The target is the Phage-Barnase-EndoU-ColicinE5/D-RelE like nuclease 3 domain-containing protein.

Target sequence: MGSGYNGYMHTKGANERFKPKKLMNELRNSGVKYTEKDVVLVTKNYNGKLLWLEKGNELSGLEHIEMRHRNDFDANTNIQDLLMKILASKPLKHFSRKKGKELADIYLYKVNSKLYLVAYGDNGYIVSFYPYGEGGNYV

Starting minibinder: METLKKKFQKIALKLLDDKNTTIKSDFMAFLKEAEKRVKSDKEAEKIARKYIRKARKAKNMDEIAGAMYFFYEAMMASESFRKN

A model of the two together, with the target as the first chain:
């Protein structure tokens, strides 16, 4: 999926699923800096905190996850669907990053006997997401 | 020989254990082994040394977890680390 309107057809069903109007309105009104055309997921975590994922690049966002971590997921896993489900659960661990630029806190989850890491910042920007272990089979 | 990725992931399990007392020393030992395995790639070697210093300075689990997270992202971006 490159830039431009190719994502238009891909996002119609995905817009209601991954970018519901209510949550997109909350993001617009939140005051955080974001690029609306690049948003590919907006959701709330288990505490009701608004989080969002952008298309991103090699360093953060969906492209980063696909480029660095895709092979750690099952081949038929939709990363946006799984991320939404993971974030709705209570994390097992939360590690704070208080210093440095563009820091994301680290959250560890256990869901369906698998372990996951999500990195997101105080403003709700999701940086990275992946399962622990080989292809998500971590003991 | 177990890959560096697998070795790292075993150590990372210890982040889940509130009572763990060895994760800092385990991560530092891992980084020293990783440094040796990538010595033919000077950029990767510098990355390992950078994270040895960061791990040594870490004062609590938040700082250890952060160092481990950023090292893992650097490792997954490096062919030398991935190949070992």
């Amino acid at each position: 999926m490159g830039s431009g309107y190719n994502g238009y057809m891909h996002t119609k069903g995905a817009n209601e699923r991954f970018k519901p109007k209510k949550l997109m309105n909350e993001l617009r009104n939140s005051g955080v800096k974001y690029t609306e055309k690049d948003v590919v997921l907006v959701t709330k975590n288990y505490n009701g905190k608004l989080l969002w994922l952008e298309k991103g690049n090699e360093l953060s966002g969906l492209e980063h996850i696909e480029m660095r971590h895709r092979n750690d997921f099952d081949a038929n896993t939709n990363i946006q669907d799984l991320l939404m489900k993971i974030l709705a659960s209570k994390p097992l661990k939360h590690f704070s990053r208080k210093k440095g630029k563009e820091l994301a806190d680290i959250y560890l989850y256990k869901v369906n006997s698998k372990l996951y890491l999500v990195a997101y910042g105080d403003n709700g920007y999701i940086v990275s997401f992946y399962p622990y272990g080989e292809g998500g089979n971590y003991v | 020989m177990e890959t560096l990725k697998k070795k790292f992931q075993k150590i990372a399990l210890k982040l889940l254990d509130d009572k763990n007392t060895t994760i800092k020393s385990d991560f530092m030992a891992f980084l020293k082994e990783a440094e040796k395995r990538v010595k033919s790639d000077k950029e990767a070697e510098k990355i390992a040394r950078k994270y040895i210093r960061k791990a040594r300075k870490a004062k609590n689990m938040d700082e250890i977890a952060g160092a481990m997270y950023f090292f893992y992202e650097a490792m997954m971006a490096s062919e030398s680390f991935r190949k070992n």

All structures here are computed rather than measured, and every effect on binding is a prediction drawn from them.

## Candidate 1: Q9L + M76E

Q9L + M76E has lower predicted affinity than the starting design, which serves as the reference. Binder M76 rests against target R68 and H69, whereas E76 gives up that packing and puts a negative charge near target D72. Binder Q9 meets target G133, but L9 only grazes Y132. Repulsion between the carboxylates is a plausible cost, although the two replacements are not tested separately.

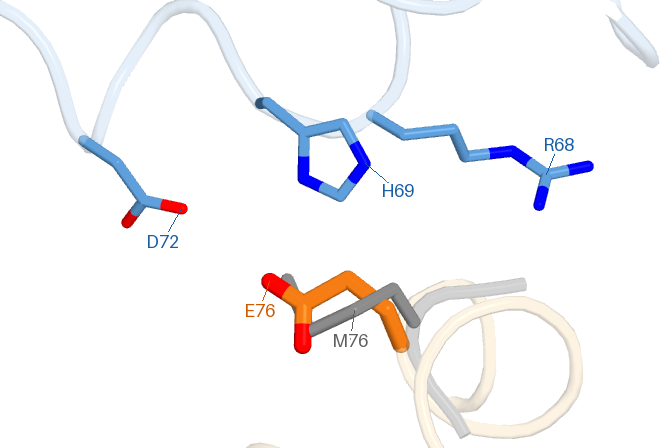
M76E beside target R68, H69 and D72, with the old side chain in gray, the new one in orange and target residues in blue. The close-ups each come from a single predicted structure, whose polar contacts are dashed; the text counts only contacts that most of the models share.

## Candidate 2: Y69L + Y72Q

Y69L + Y72Q produces a large predicted loss. In binder helix 4, Y69 covers a hydrophobic patch of target I106, L117 and A119, while Y72 lies against target H69 and Y130. L69 trades A119 for Y130, and Q72 trades H69 for Y132. Both still reach the target, so the loss may reflect a poorer fit when flexible side chains replace both broad, rigid rings.

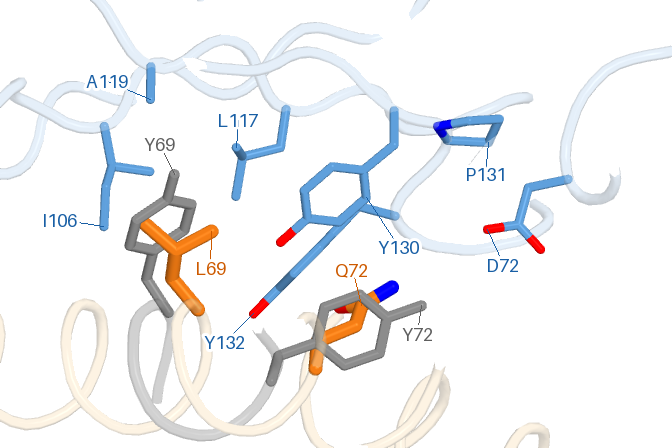
Y69L + Y72Q with target I106, L117, A119, Y130 and Y132.

## Candidate 3: Y69A + Y72F

Y69A + Y72F leaves predicted affinity about the same and is not adopted. Binder A69 retains only I106 of the target's hydrophobic patch, but its backbone hydrogen-bonds to target Y132. Binder F72 keeps target H69 and Y130 and adds Y132, and neighboring binder E73 gains contacts too. Set beside candidate 2, this suggests that a ring matters more at position 72 than at 69, though the replacements may offset each other.

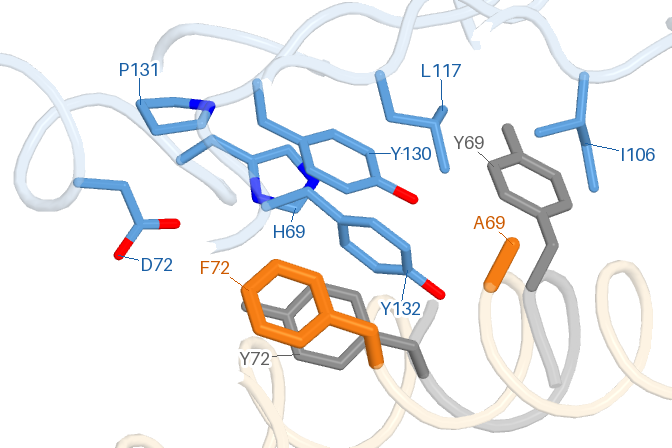
Y69A + Y72F with target H69, I106, L117, Y130 and Y132.

## Candidate 4: L13P + M61R + Y69F

L13P + M61R + Y69F underperforms the reference in silico. Binder F69 keeps the hydrophobic patch and adds target S128 and Y130, P13 adds target L115, and R61 skims target F95 as methionine does. Binder L15 loses target L108, but the contacts otherwise explain little. Proline lacks the amide hydrogen that a helix relies on, so P13 may disturb binder helix 1.

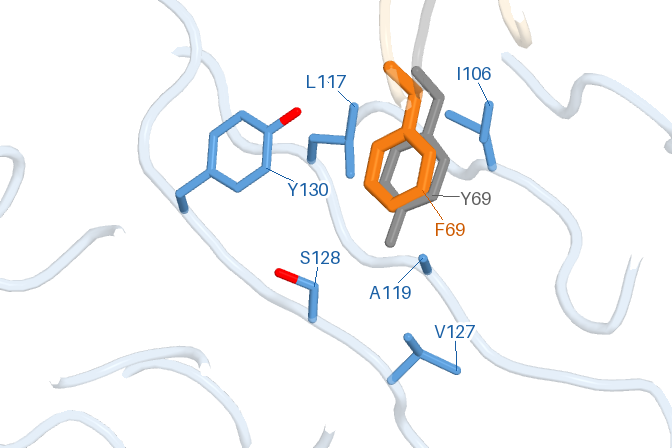
Y69F among target I106, L117, A119, S128 and Y130.

## Candidate 5: L13F + L15E + A77T

Predicted affinity is lower with L13F + L15E + A77T. Binder F13 leaves target Y138 for a wider surface spanning S113 to L115 and G133 to G135, and T77 stays against target R68. Binder E15 makes a backbone hydrogen bond to target K93 but forfeits leucine's packing with F95 and L108. A carboxylate suits that nonpolar surface poorly, which may outweigh any benefit from F13.

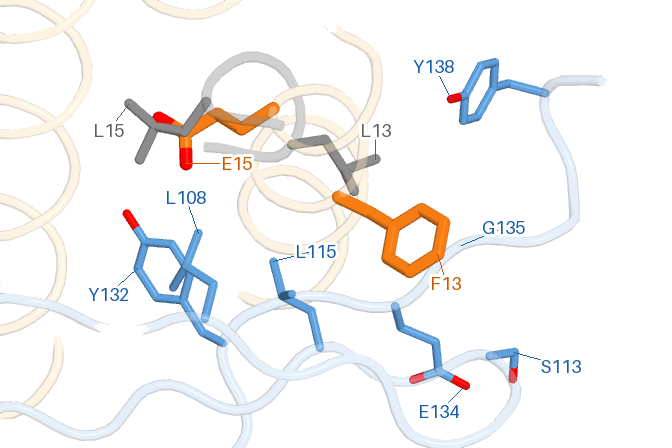
L13F + L15E near target L108, S113, L115, E134 and Y138.

## Candidate 6: K5L + K6Y + L13I

K5L + K6Y + L13I gives a predicted loss. Binder K5, in helix 1, forms a salt bridge with target D72 that leucine cannot make. Binder position 6 has no stable target partner as either residue, and I13 keeps target Y138 while adding L115. The missing charge pair is the likeliest cause, although it is not isolated.

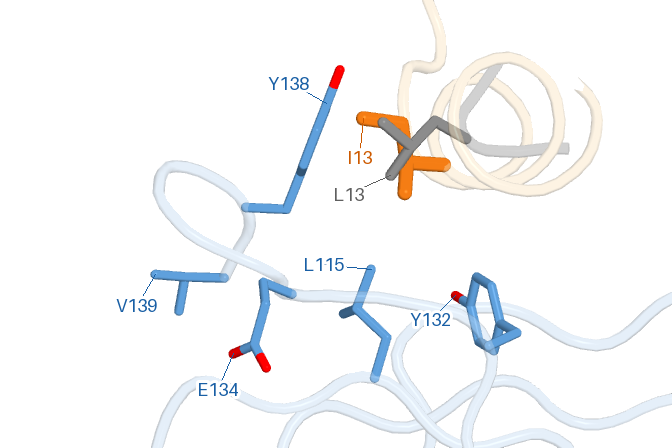
L13I with target L115, Y132, Y138 and V139.

## Candidate 7: A65V + F70Y

With A65V + F70Y, predicted affinity is lower. Binder V65 keeps alanine's contact with target F95 and also reaches I106. Binder F70 lies against target R97 and L103, whereas Y70 hydrogen-bonds to R97 and E102. These added contacts do not explain the result. Binder L16 loses target L108, so the extra bulk may shift the way the helices sit.

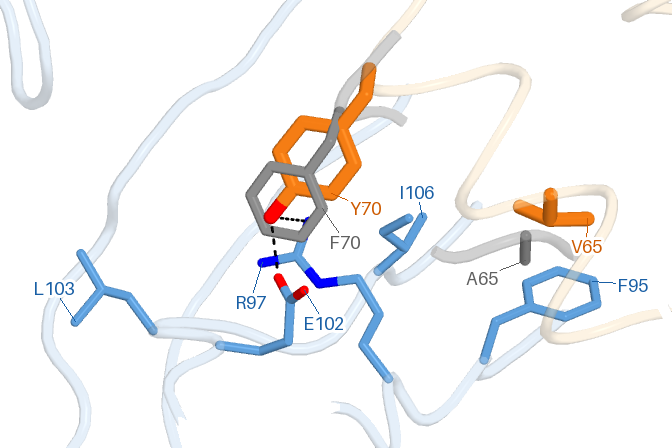
A65V + F70Y beside target F95, R97, E102, L103 and I106.

## Candidate 8: K10N + Y69L + Y72Q

K10N + Y69L + Y72Q underperforms by a wide margin in silico. Binder position 10 makes no lasting target contact before or after. Binder L69 again exchanges target A119 for Y130, and Q72 loses target H69, this time hydrogen-bonding to Y130. The agreement with candidate 2 points to the shared pair of replacements and suggests that this hydrogen bond cannot make up for the aromatic packing.

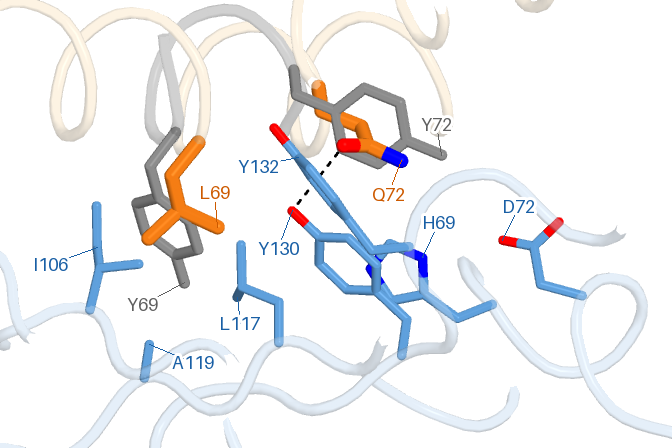
Y69L + Y72Q among target H69, I106, L117, A119 and Y130.

## Candidate 9: L13Y + D62S

L13Y + D62S gives a predicted gain and becomes the reference. Where binder L13 touches target Y138, Y13 spreads over S113, L115, E134 and G135 and hydrogen-bonds to K110. Binder Q9 also gains a main-chain hydrogen bond with target E134. Binder S62 keeps aspartate's hydrogen bond to the backbone of target S96 but sheds its packing. Tyrosine's ring and hydroxyl plausibly suit the partly polar surface it meets, though either replacement could contribute.

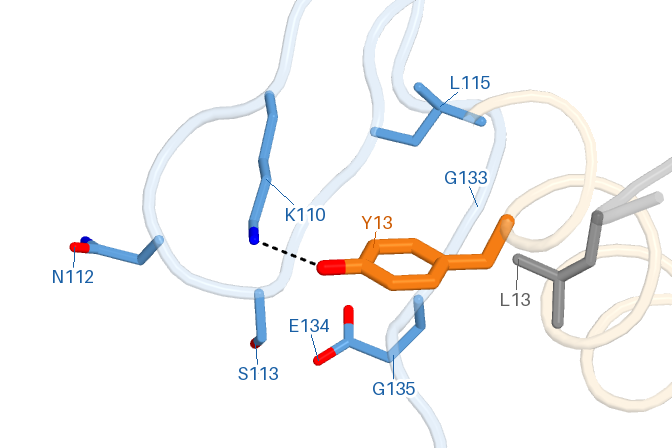
L13Y with target K110, S113, L115, E134 and G135.

## Candidate 10: D18L + S62N + A77W

D18L + S62N + A77W has lower predicted affinity than the new reference. Binder loop residue D18 pairs with the positive charge of target K93, while L18 merely leans on that lysine. Binder N62 retains the bond to the target S96 backbone and adds F95. Binder W77 meets target R68 as alanine does, but M76 loses its own R68 contact. Both the broken salt bridge and crowding by tryptophan are possible causes.

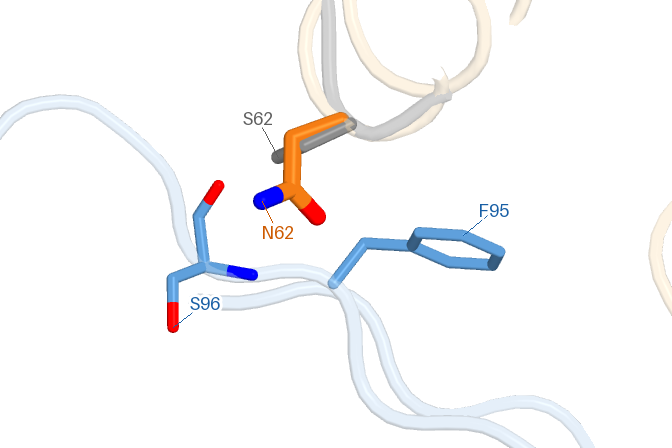
S62N beside target F95 and S96.

## Candidate 11: F8R + L15I + A65I

For F8R + L15I + A65I, the predicted loss is large. Binder R8 still touches target Y132, but with a charged group in place of a phenyl ring, and binder Y69 and Y72 lose their contacts with that tyrosine. Binder I15 keeps target F95 without L108, while I65 adds target I106. Branched side chains around F95, together with the new charge, may unsettle the seating of binder helices 1 and 4.

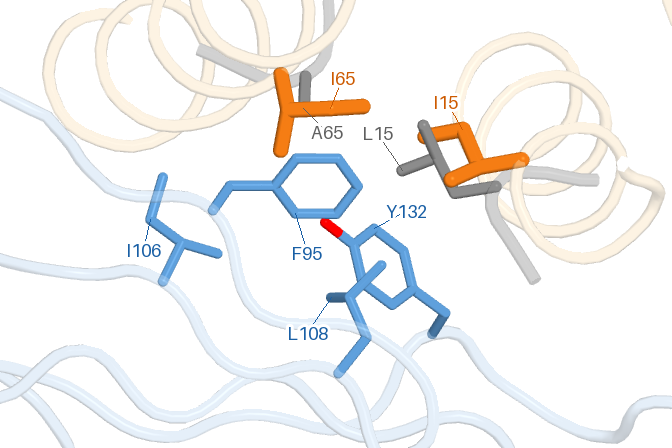
L15I + A65I with target F95, I106, L108 and Y132.

## Candidate 12: K5M + M61P

K5M + M61P underperforms in silico. Binder M5 loses the salt bridge to target D72 and finds no other steady partner. Binder M61 sits against target F95 in this reference, whereas P61 hardly reaches it and may also strain helix 4. As in candidate 6, removing K5 accompanies a loss, which supports a role for the charge pair without proving it.

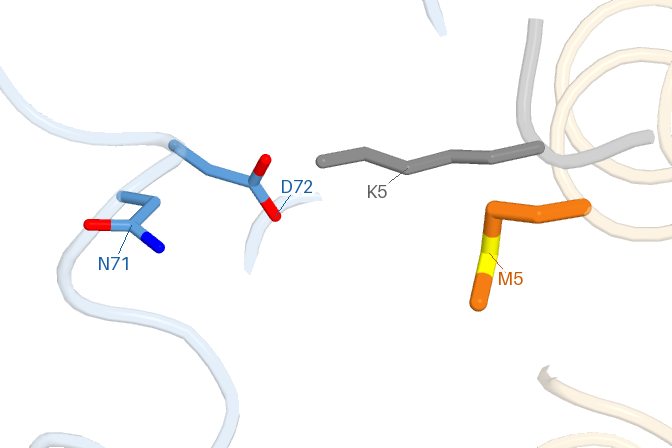
K5M near target N71 and D72.

## Candidate 13: Q9F + I11V + K46R

Q9F + I11V + K46R outperforms the reference in silico and takes its place, carrying L13Y + D62S along. Binder F9 lies on target Y132 and G133 as glutamine does, without the main-chain bond to E134. Binder Y13 shifts from target E134 and G135 to Y132 and G133 and hydrogen-bonds to the N137 backbone. Binder V11 and R46 have no consistent target contact, so aromatic packing on this target loop is the likeliest explanation, though no replacement is isolated.

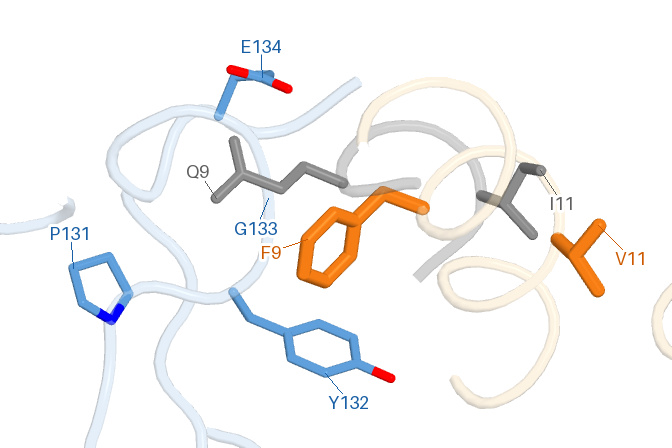
Q9F + I11V beside target P131, Y132, G133 and E134.

## Candidate 14: M28I + E45V

M28I + E45V leaves predicted affinity essentially unchanged, and the reference stands. The positions lie in binder helices 2 and 3, and neither engages the target with the old or new side chain. The result is consistent with some tolerance away from the binding face.

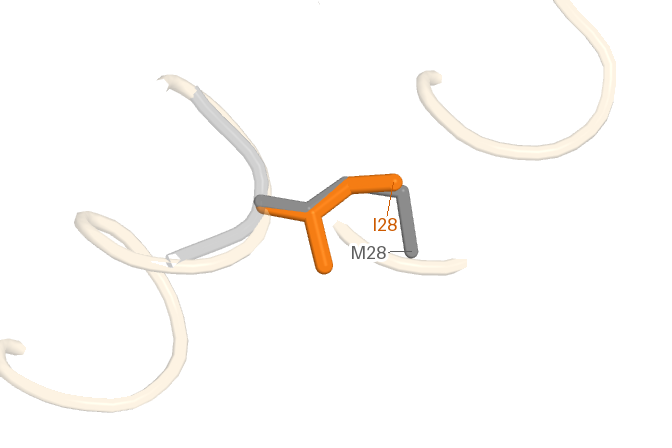
M28I in the binder, with no target residue close enough to be drawn.

## Candidate 15: T3S + S25A + M28I

T3S + S25A + M28I performs about as well as the reference in silico and is not retained. Binder T3, near the amino terminus, only brushes target E134, and S3 lets that contact go. Binder positions 25 and 28, in helix 2, stay off the interface, so little appears to be gained or given up.

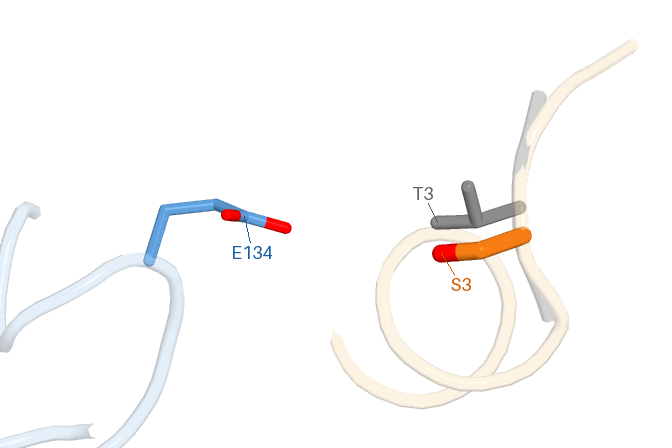
T3S near target E134.

## Candidate 16: D18E + Y69W

Predicted affinity is far lower with D18E + Y69W. Binder E18 preserves the salt bridge to target K93. Binder W69 still covers target I106, L117 and A119, exchanging S128 for V127 and Y130, while binder L16 loses target L115. Because the charge pair survives, suspicion falls on the indole, which may be too large for the helices to settle around it.

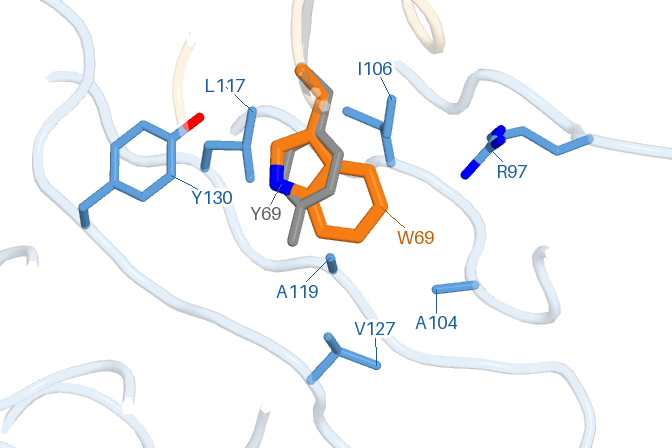
Y69W among target I106, L117, A119, V127 and Y130.

## Candidate 17: L15K + F70A + E73P

L15K + F70A + E73P brings a large predicted loss. The binder cannot be placed reliably on the target, so its new contacts are unknown. In the reference, binder L15 rests on target F95, F70 grazes target R97, and E73 hydrogen-bonds to target H64, H69 and S128. Proline cannot supply those bonds and may kink helix 4, while lysine would bring charge to a nonpolar contact.

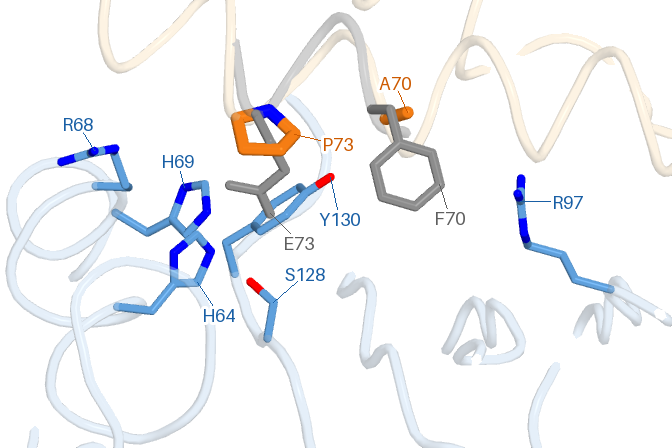
E73P + F70A laid onto the reference pose, with target H64, H69, R97 and S128.

## Candidate 18: F9Y + S62A + Y69W

F9Y + S62A + Y69W markedly underperforms in silico. Binder Y9 keeps target Y132 and G133, and A62 touches target F95. Binder W69 again reaches target V127 instead of S128, while Y13 loses target Y132, G133 and the bond to the N137 backbone. Both candidates containing W69 lose contacts in helix 1, suggesting that excess bulk here disturbs other parts of the interface.

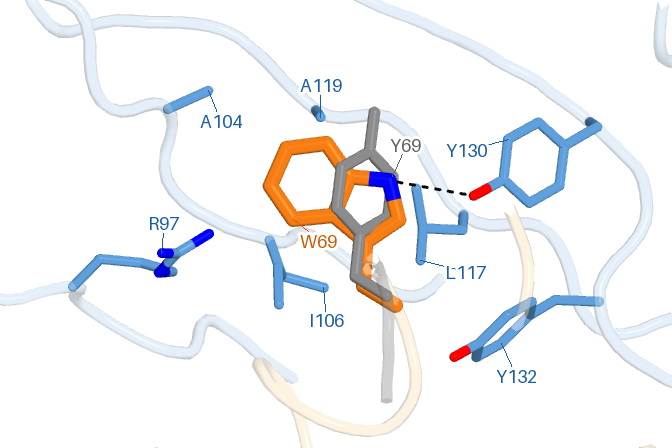
Y69W with target I106, L117, A119, Y130 and Y132.

## Final design

The best design is candidate 13, which carries Q9F + I11V + L13Y + K46R + D62S relative to the start. Its predicted affinity is far higher than the starting design's, and its interface is modeled with confidence.

Final sequence: METLKKKFFKVAYKLLDDKNTTIKSDFMAFLKEAEKRVKSDKEAERIARKYIRKARKAKNMSEIAGAMYFFYEAMMASESFRKN

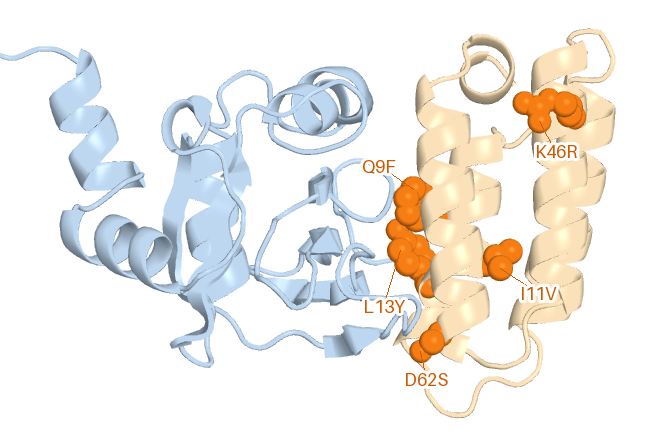
The final complex, with the target in pale blue, the binder in pale orange and side chains that differ from the start as orange spheres.

## What the predictions favor

The predictions favor a binder that presents helices 1 and 4 to the target. Because every candidate combines replacements, the preferences at single positions are inferences.

In helix 1, aromatic F9 and Y13 suit the target loop at Y132 and G133, with Y13 also hydrogen-bonding to the target backbone. Nonpolar binder L15, M61 and a small A65 gather around target F95, and binder L16 meets target L108, L115 and Y138. In helix 4, Y69 covers target I106, L117 and A119, although alanine is tolerated there alongside F72. Binder position 72 favors an aromatic ring against target H69 and Y130, and E73 supplies a carboxylate to target H64, H69 and S128. Salt bridges call for a positive residue at binder position 5, facing target D72, and a negative one at 18, facing target K93.

The predictions disfavor removing those charge pairs, placing tryptophan at binder position 69, or stripping the rings from 69 and 72 together. They also argue against charge at binder positions 8 and 15, an acid at 76, branched bulk at 65 and proline in either contacting helix. Added contacts alone do not ensure a predicted gain, so the favored design extends its packing while keeping the established pairings intact.